The target was a DUF3788 family protein from Bacteroides fragilis.

Target sequence: MEQQVLTNPQLPPTPALLQEVLGDNFVNFNAVMTMLGNYDIISEWNYYKDGKSWLCKALYKKKTILWLSVWNNCFKLSFFFTEKTKVGIESLEISPAIKERFNQQKAAGKLLPLIIDVRDCTLLSDIEQIVEYKMRCK

Starting minibinder sequence: SDFTEEELKEINKIIDEADGVVKKADEEFAKDKKKQKEYRKELYKIFVENGLKFGKKAFPGDIVPPLIAYIEYLLDN

Backbone model:
Amino acid sequence: MEQQVLTNPQLPPTPALLQEVLGDNFVNFNAVMTMLGNYDIISEWNYYKDGKSWLCKALYKKKTILWLSVWNNCFKLSFFFTEKTKVGIESLEISPAIKERFNQQKAAGKLLPLIIDVRDCTLLSDIEQIVEYKMRCK
Amino acid sequence: SDFTEEELKEINKIIDEADGVVKKADEEFAKDKKKQKEYRKELYKIFVENGLKFGKKAFPGDIVPPLIAYIEYLLDN
Repeated sequence: MEQQVLTNPQLPPTPALLQEVLGDNFVNFNAVMTMLGNYDIISEWNYYKDGKSWLCKALYKKKTILWLSVWNNCFKLSFFFTEKTKVGIESLEISPAIKERFNQQKAAGKLLPLIIDVRDCTLLSDIEQIVEYKMRCK
Repeated sequence: SDFTEEELKEINKIIDEADGVVKKADEEFAKDKKKQKEYRKELYKIFVENGLKFGKKAFPGDIVPPLIAYIEYLLDN
């Protein structure tokens, strides 16, 4: 069963805790975080009572680029687009599986979620292109 | 992987409630764009601190990001 693991409001996600819960996937987490830092995108961890979990919001200035959540077998990156901005995703040179999942995702109100499960490596180029596109979106 | 049918139902229920509240506030401040924007910022605070209580429970799919992203979308539009 897939479930979030950062569920204790008394235990903020330190590097040591993240290494413990992510295990071998910690190297992939660090690669993503390093790439975000190269774009001056900062990370903001907060505990959300209604979700009962710590979530990371990645911000470029005041613009939310993505959300990161930590699960028992992966970490998830969530981007939110609209009908207006989804067209740019189709033109990216990223994995067809990511595009297919995005196109099959049902809308949350007017928002179209793009969700990437990072379970092992080799998605960094795809993630970077989506980040760059999100930074350009209005 | 994706949001479940139950998660989407809860997400869209909360979104519909937020839309209704925003619509009423926009009507009340129909000639005051500054107050409309200020109210949307207050809605964001309420949603983050208290308003996610419209969602009665945490789901494994994590409904918080789409709800907050929707409120942020409302701030811009």

All structures and outcomes here are model predictions, and none was tested experimentally.

The first step changed E to W at binder position 5, in helix 1, where the glutamate formed a salt bridge with target K106. Modelling placed the variant below the starting design. W5 only grazed K106, and new hydrogen bonds elsewhere apparently did not offset the lost charge pair.

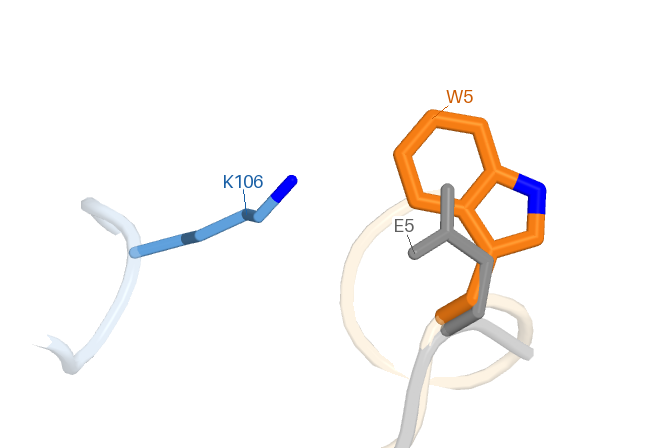
E to W at position 5 beside target K106, with the old side chain gray, the new one orange and target residues blue. These views use one predicted model apiece and draw its polar contacts as dashes; the text goes by what most predictions agree on, which may be fewer bonds.

Next came A to F at position 69, in helix 5, where alanine rested against target F80. Predicted affinity fell sharply. No reliable binding mode emerged, perhaps because the ring needed more room than the site offered.

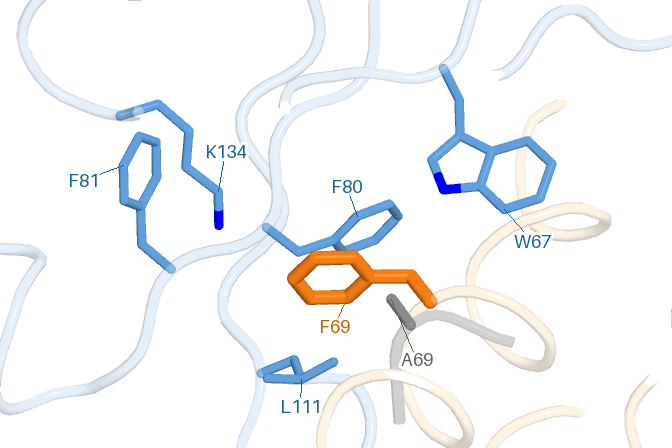
A to F at position 69, laid onto the earlier pose, near target W67, F80 and L111.

One step paired D to K at position 2 with I to V at position 68. D2, in a loop, had a salt bridge to target R101 and touched Q105; I68, in helix 5, lay against target Y48 and W67. The pair probably impaired binding severely. The model could not place the binder with confidence. Lysine might have repelled R101, but neither substitution was isolated.

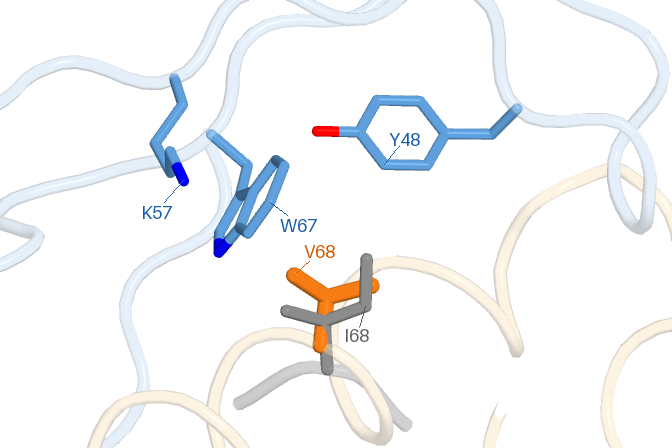
I to V at position 68, with target Y48, K57 and W67.

Y to F at position 70 altered a helix 5 residue lying against target K110 and L111. Its predicted influence on binding was neutral, and the starting sequence remained the working design. F70 only brushed those residues, so the hydroxyl seemed dispensable.

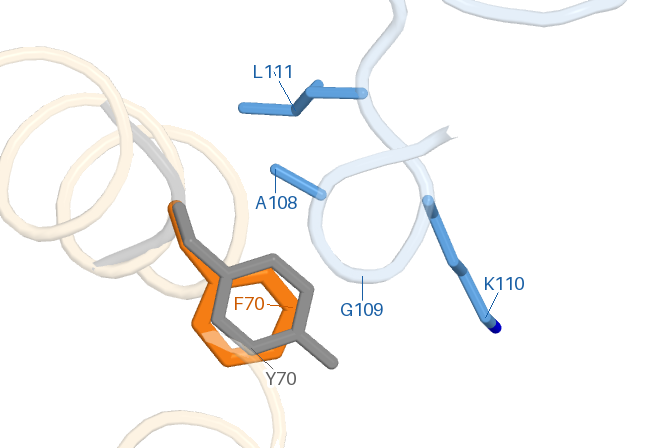
Y to F at position 70, beside target A108 through L111.

I to P at position 68 replaced the side chain touching target Y48 and W67. The computed effect on binding was a large reduction, with no dependable pose. Proline lacks a backbone amide hydrogen and probably disrupted helix 5.

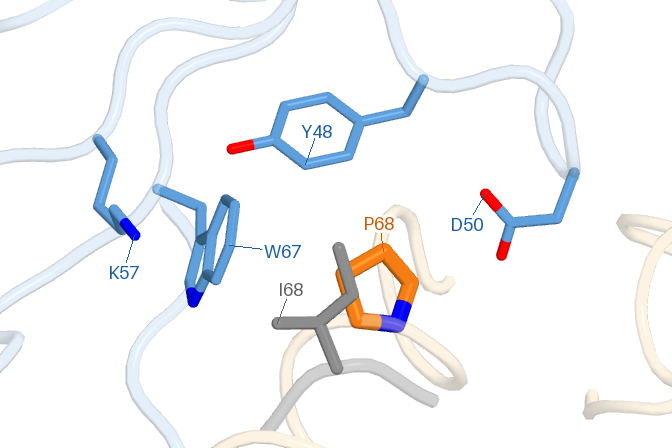
I to P at position 68, near target Y48, K57 and W67.

P to R at position 65 came with A to F at position 69. In helix 5, P65 met target L55, W67 and F80, and A69 met F80. Predicted affinity seemed greatly diminished, and the complex was uncertain. F69 had done this alone, so the arginine's share could not be read.

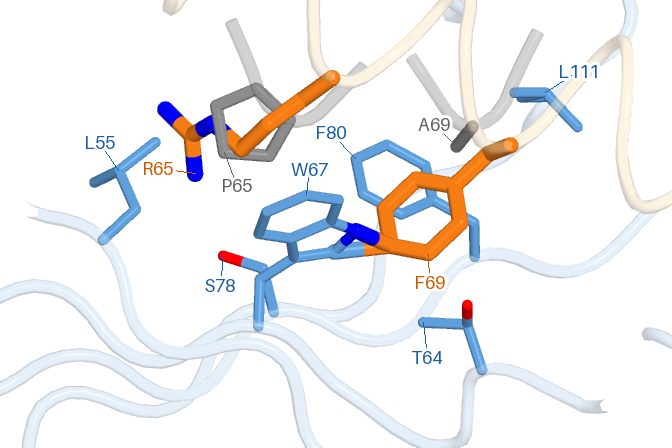
P to R at position 65 and A to F at position 69, with target L55, W67 and F80.

Another step combined F to S at position 3, a loop residue resting on target P113 and I115, with Y to I at position 70, beside target K110 and L111. Modelling put it far below the working design, without a trustworthy pose. Losing either aromatic ring could have been responsible.

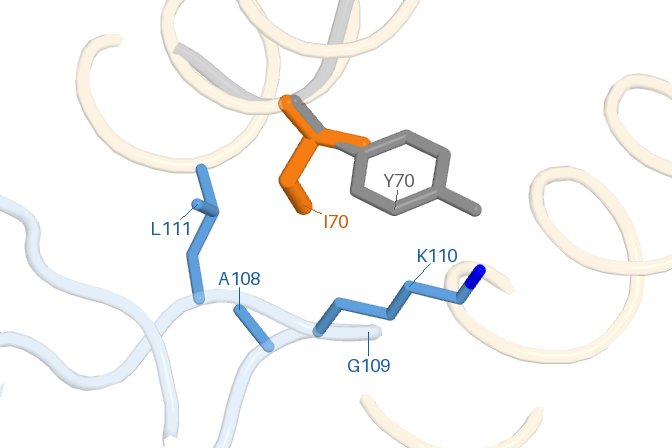
Y to I at position 70, beside target A108 through L111.

F to Q at position 3 and A to L at position 69 changed the residues against target P113 and I115 and against F80, respectively. Computed affinity was much lower, and placement was again unclear. Crowding at 69 was plausible, as was losing the hydrophobic contact at 3.

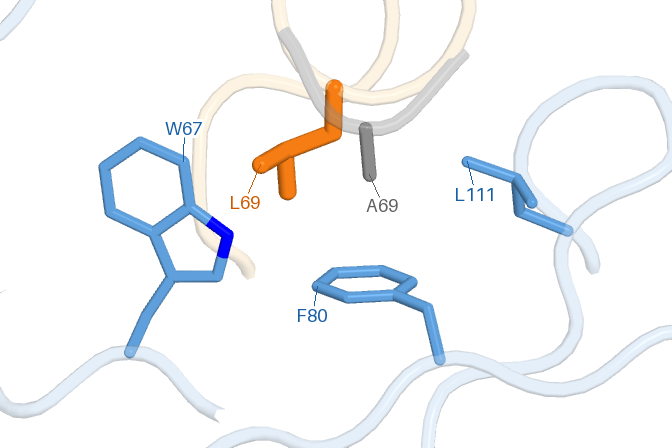
A to L at position 69, with target W67, F80 and L111.

Y to W at position 70 revisited the contact with target K110 and L111. By prediction, it probably made little difference to binding. W70 just reached L111, suggesting that this site accepted different aromatic rings without rewarding extra size.

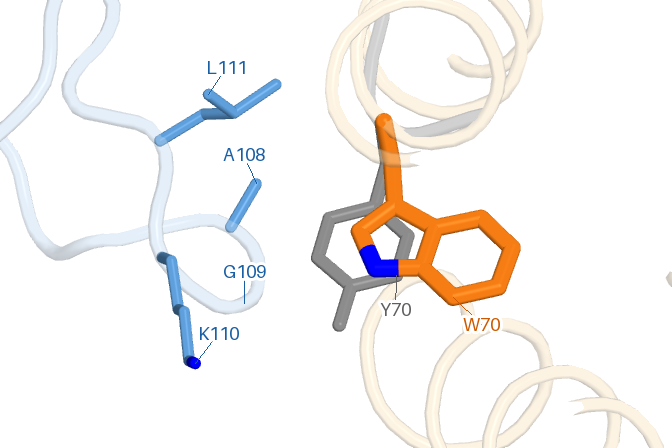
Y to W at position 70, beside target A108 through L111.

D to N at position 62 altered a loop residue touching target L55 and W71. It was predicted to favor binding and entered the working design. N62 kept the W71 contact, while binder D2 gained hydrogen bonds to target Q105. A neutral amide is less costly to shield from water than a carboxylate, which may have suited these nonpolar neighbors.

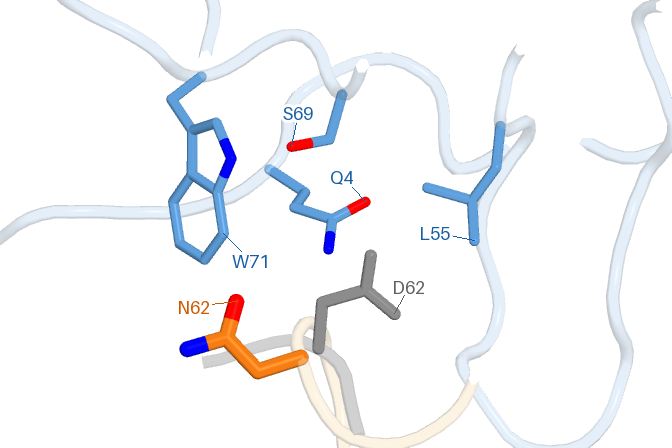
D to N at position 62, near target L55, S69 and W71.

V to I at position 64 accompanied I to V at position 68. V64, in helix 5, touched target Y48, D50 and L55; I68 touched Y48 and W67. The computed effect was about neutral, and neither was kept. I64 added target G51 while V68 lost Y48, possibly an even trade. This tolerance of V68 cast suspicion on K2 in the earlier pair.

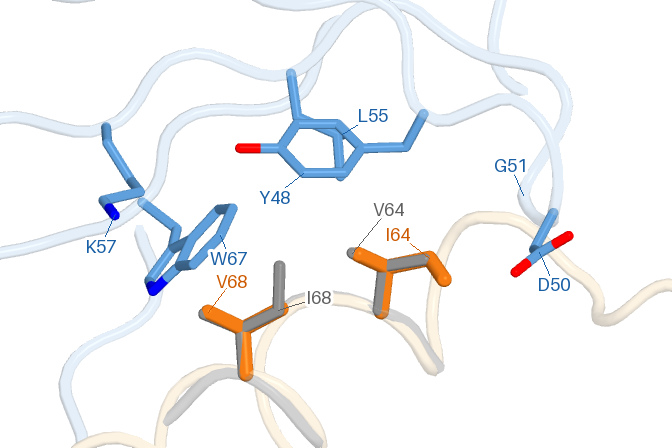
V to I at position 64 and I to V at position 68, with target Y48, G51 and W67.

L to K at position 8, where helix 1 leaned on target K106, came with V to I at position 64, beside target Y48, D50 and L55. Modelled affinity dropped steeply. The binder shifted, K8 found no lasting partner, I64 left L55, and D2 lost its bonds to target R101 and Q105. Repulsion between K8 and K106 was a plausible but unisolated cause.

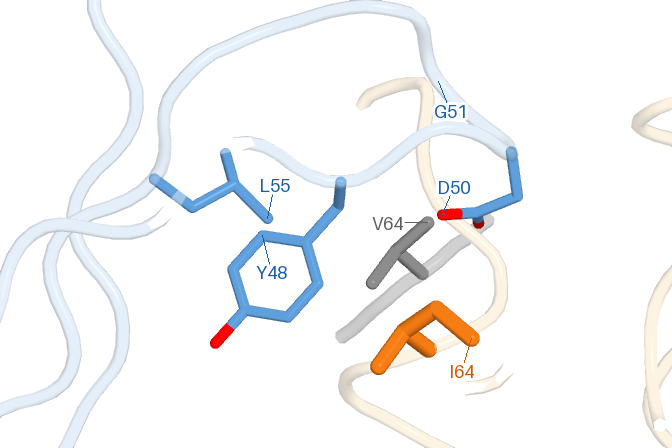
V to I at position 64, with target Y48, D50, G51 and L55.

A to E at position 69 again replaced the alanine against target F80. Modelling placed it below the working design. E69 touched target T64, W67 and F80 and hydrogen-bonded to W67, but binder Y73 lost target T82 and L111. As with F and L, extra bulk probably fitted poorly, despite the added contacts.

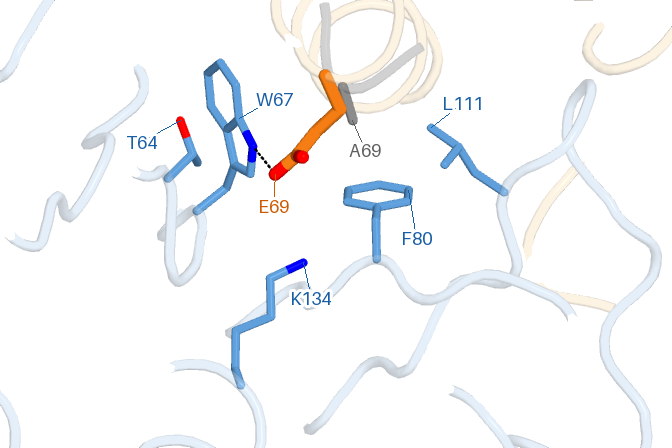
A to E at position 69, with target T64, W67 and F80.

A to D at position 25 was paired with P to F at position 66. A25, in helix 1, had no consistent target contact; P66, in helix 5, touched target F80. Predicted affinity rose greatly, and both joined the working design. D25 formed a salt bridge with target K57, though near the like-charged E44, and F66 spanned target F80, A108 and L111. The pose shifted, bringing binder E17 against target Y48 and K49 and breaking D2's bonds. The charge pair and broader hydrophobic cover may both have helped, but their shares were unknown.

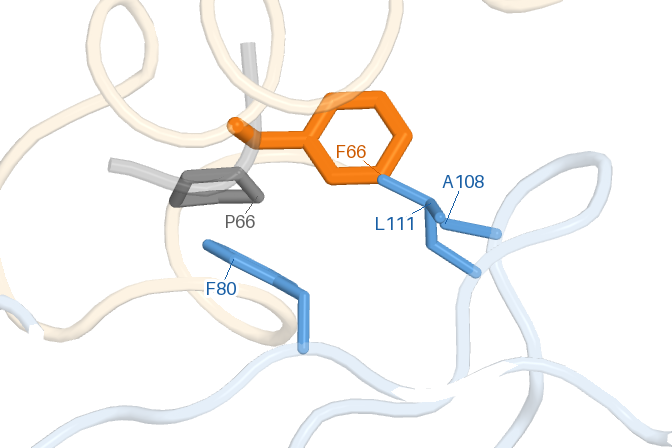
P to F at position 66, with target F80, A108 and L111.

F to W at position 54 changed a helix 4 residue that now rested on target A108. Binding was predicted to stay about the same, and F54 was retained. The larger ring found no further partner.

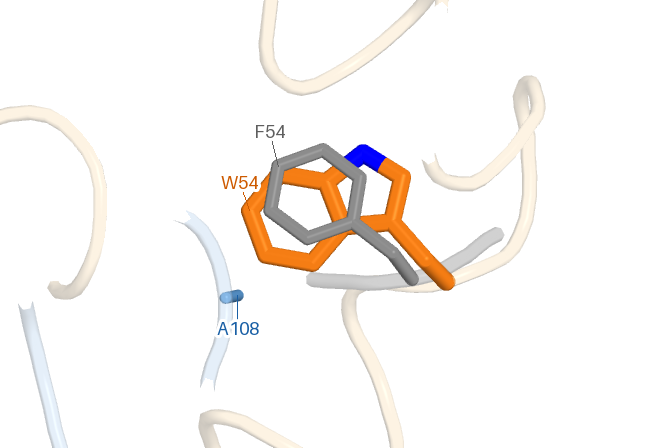
F to W at position 54, beside target A108.

V to I at position 64 was combined with P to M at position 65. V64 touched target Y48 and D50, with a backbone hydrogen bond to D50; P65 lay on target L55 and W67. The pair was computed to disfavor binding strongly. M65 additionally reached target S69 and F80, but the pose shifted, and the D50 bond and E17's contacts vanished as D2's returned. Longer side chains may have unseated the binder, though neither was tried alone.

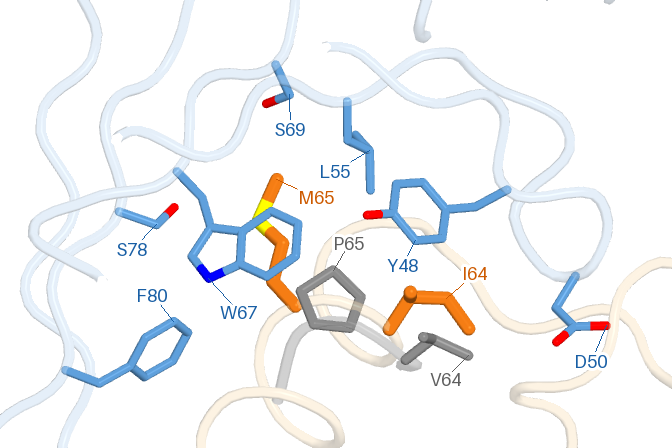
V to I at position 64 and P to M at position 65, with target D50, L55, W67 and F80.

The best design carried D to N at position 62, A to D at position 25 and P to F at position 66. It was predicted to bind far better than the start, with a confidently modelled interface.

Final sequence: SDFTEEELKEINKIIDEADGVVKKDDEEFAKDKKKQKEYRKELYKIFVENGLKFGKKAFPGNIVPFLIAYIEYLLDN

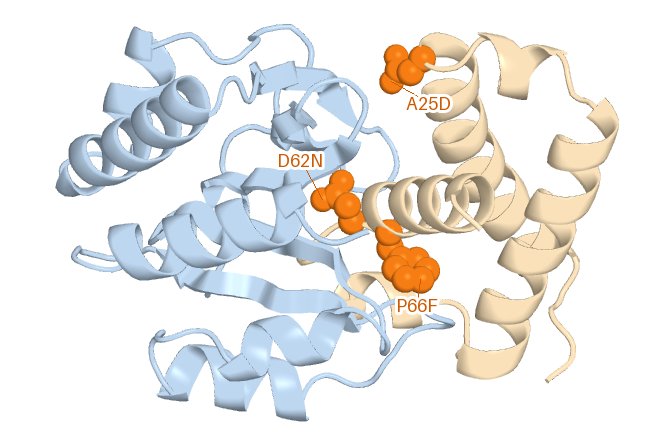
The final complex, with the target pale blue, the binder pale orange and changed side chains as orange spheres.

Taken together, the predictions favored nonpolar cover of the target's strand residues Y48, L55, W67 and F80, supplied by binder F59 and helix 5. That meant compact V64 and P65, an aliphatic residue at 68 and small alanine at 69. Aromatic rings at 54, 66, 70 and 73 suited the target loop from A108 to L111. Polar partners completed the interface: neutral N62 bonded to target D50 and S53, E17 to the target backbone at K49 and D50, and E72 to target T64, while acidic D25 paired with target K57.

The predictions argued against enlarging position 69, putting proline at 68 and, in the starting pose, trading the glutamate at 5 for tryptophan. Less certainly, since these came only in pairs, they disfavored long side chains at 65, polar residues at 3, isoleucine at 70 and lysines facing target R101 or K106.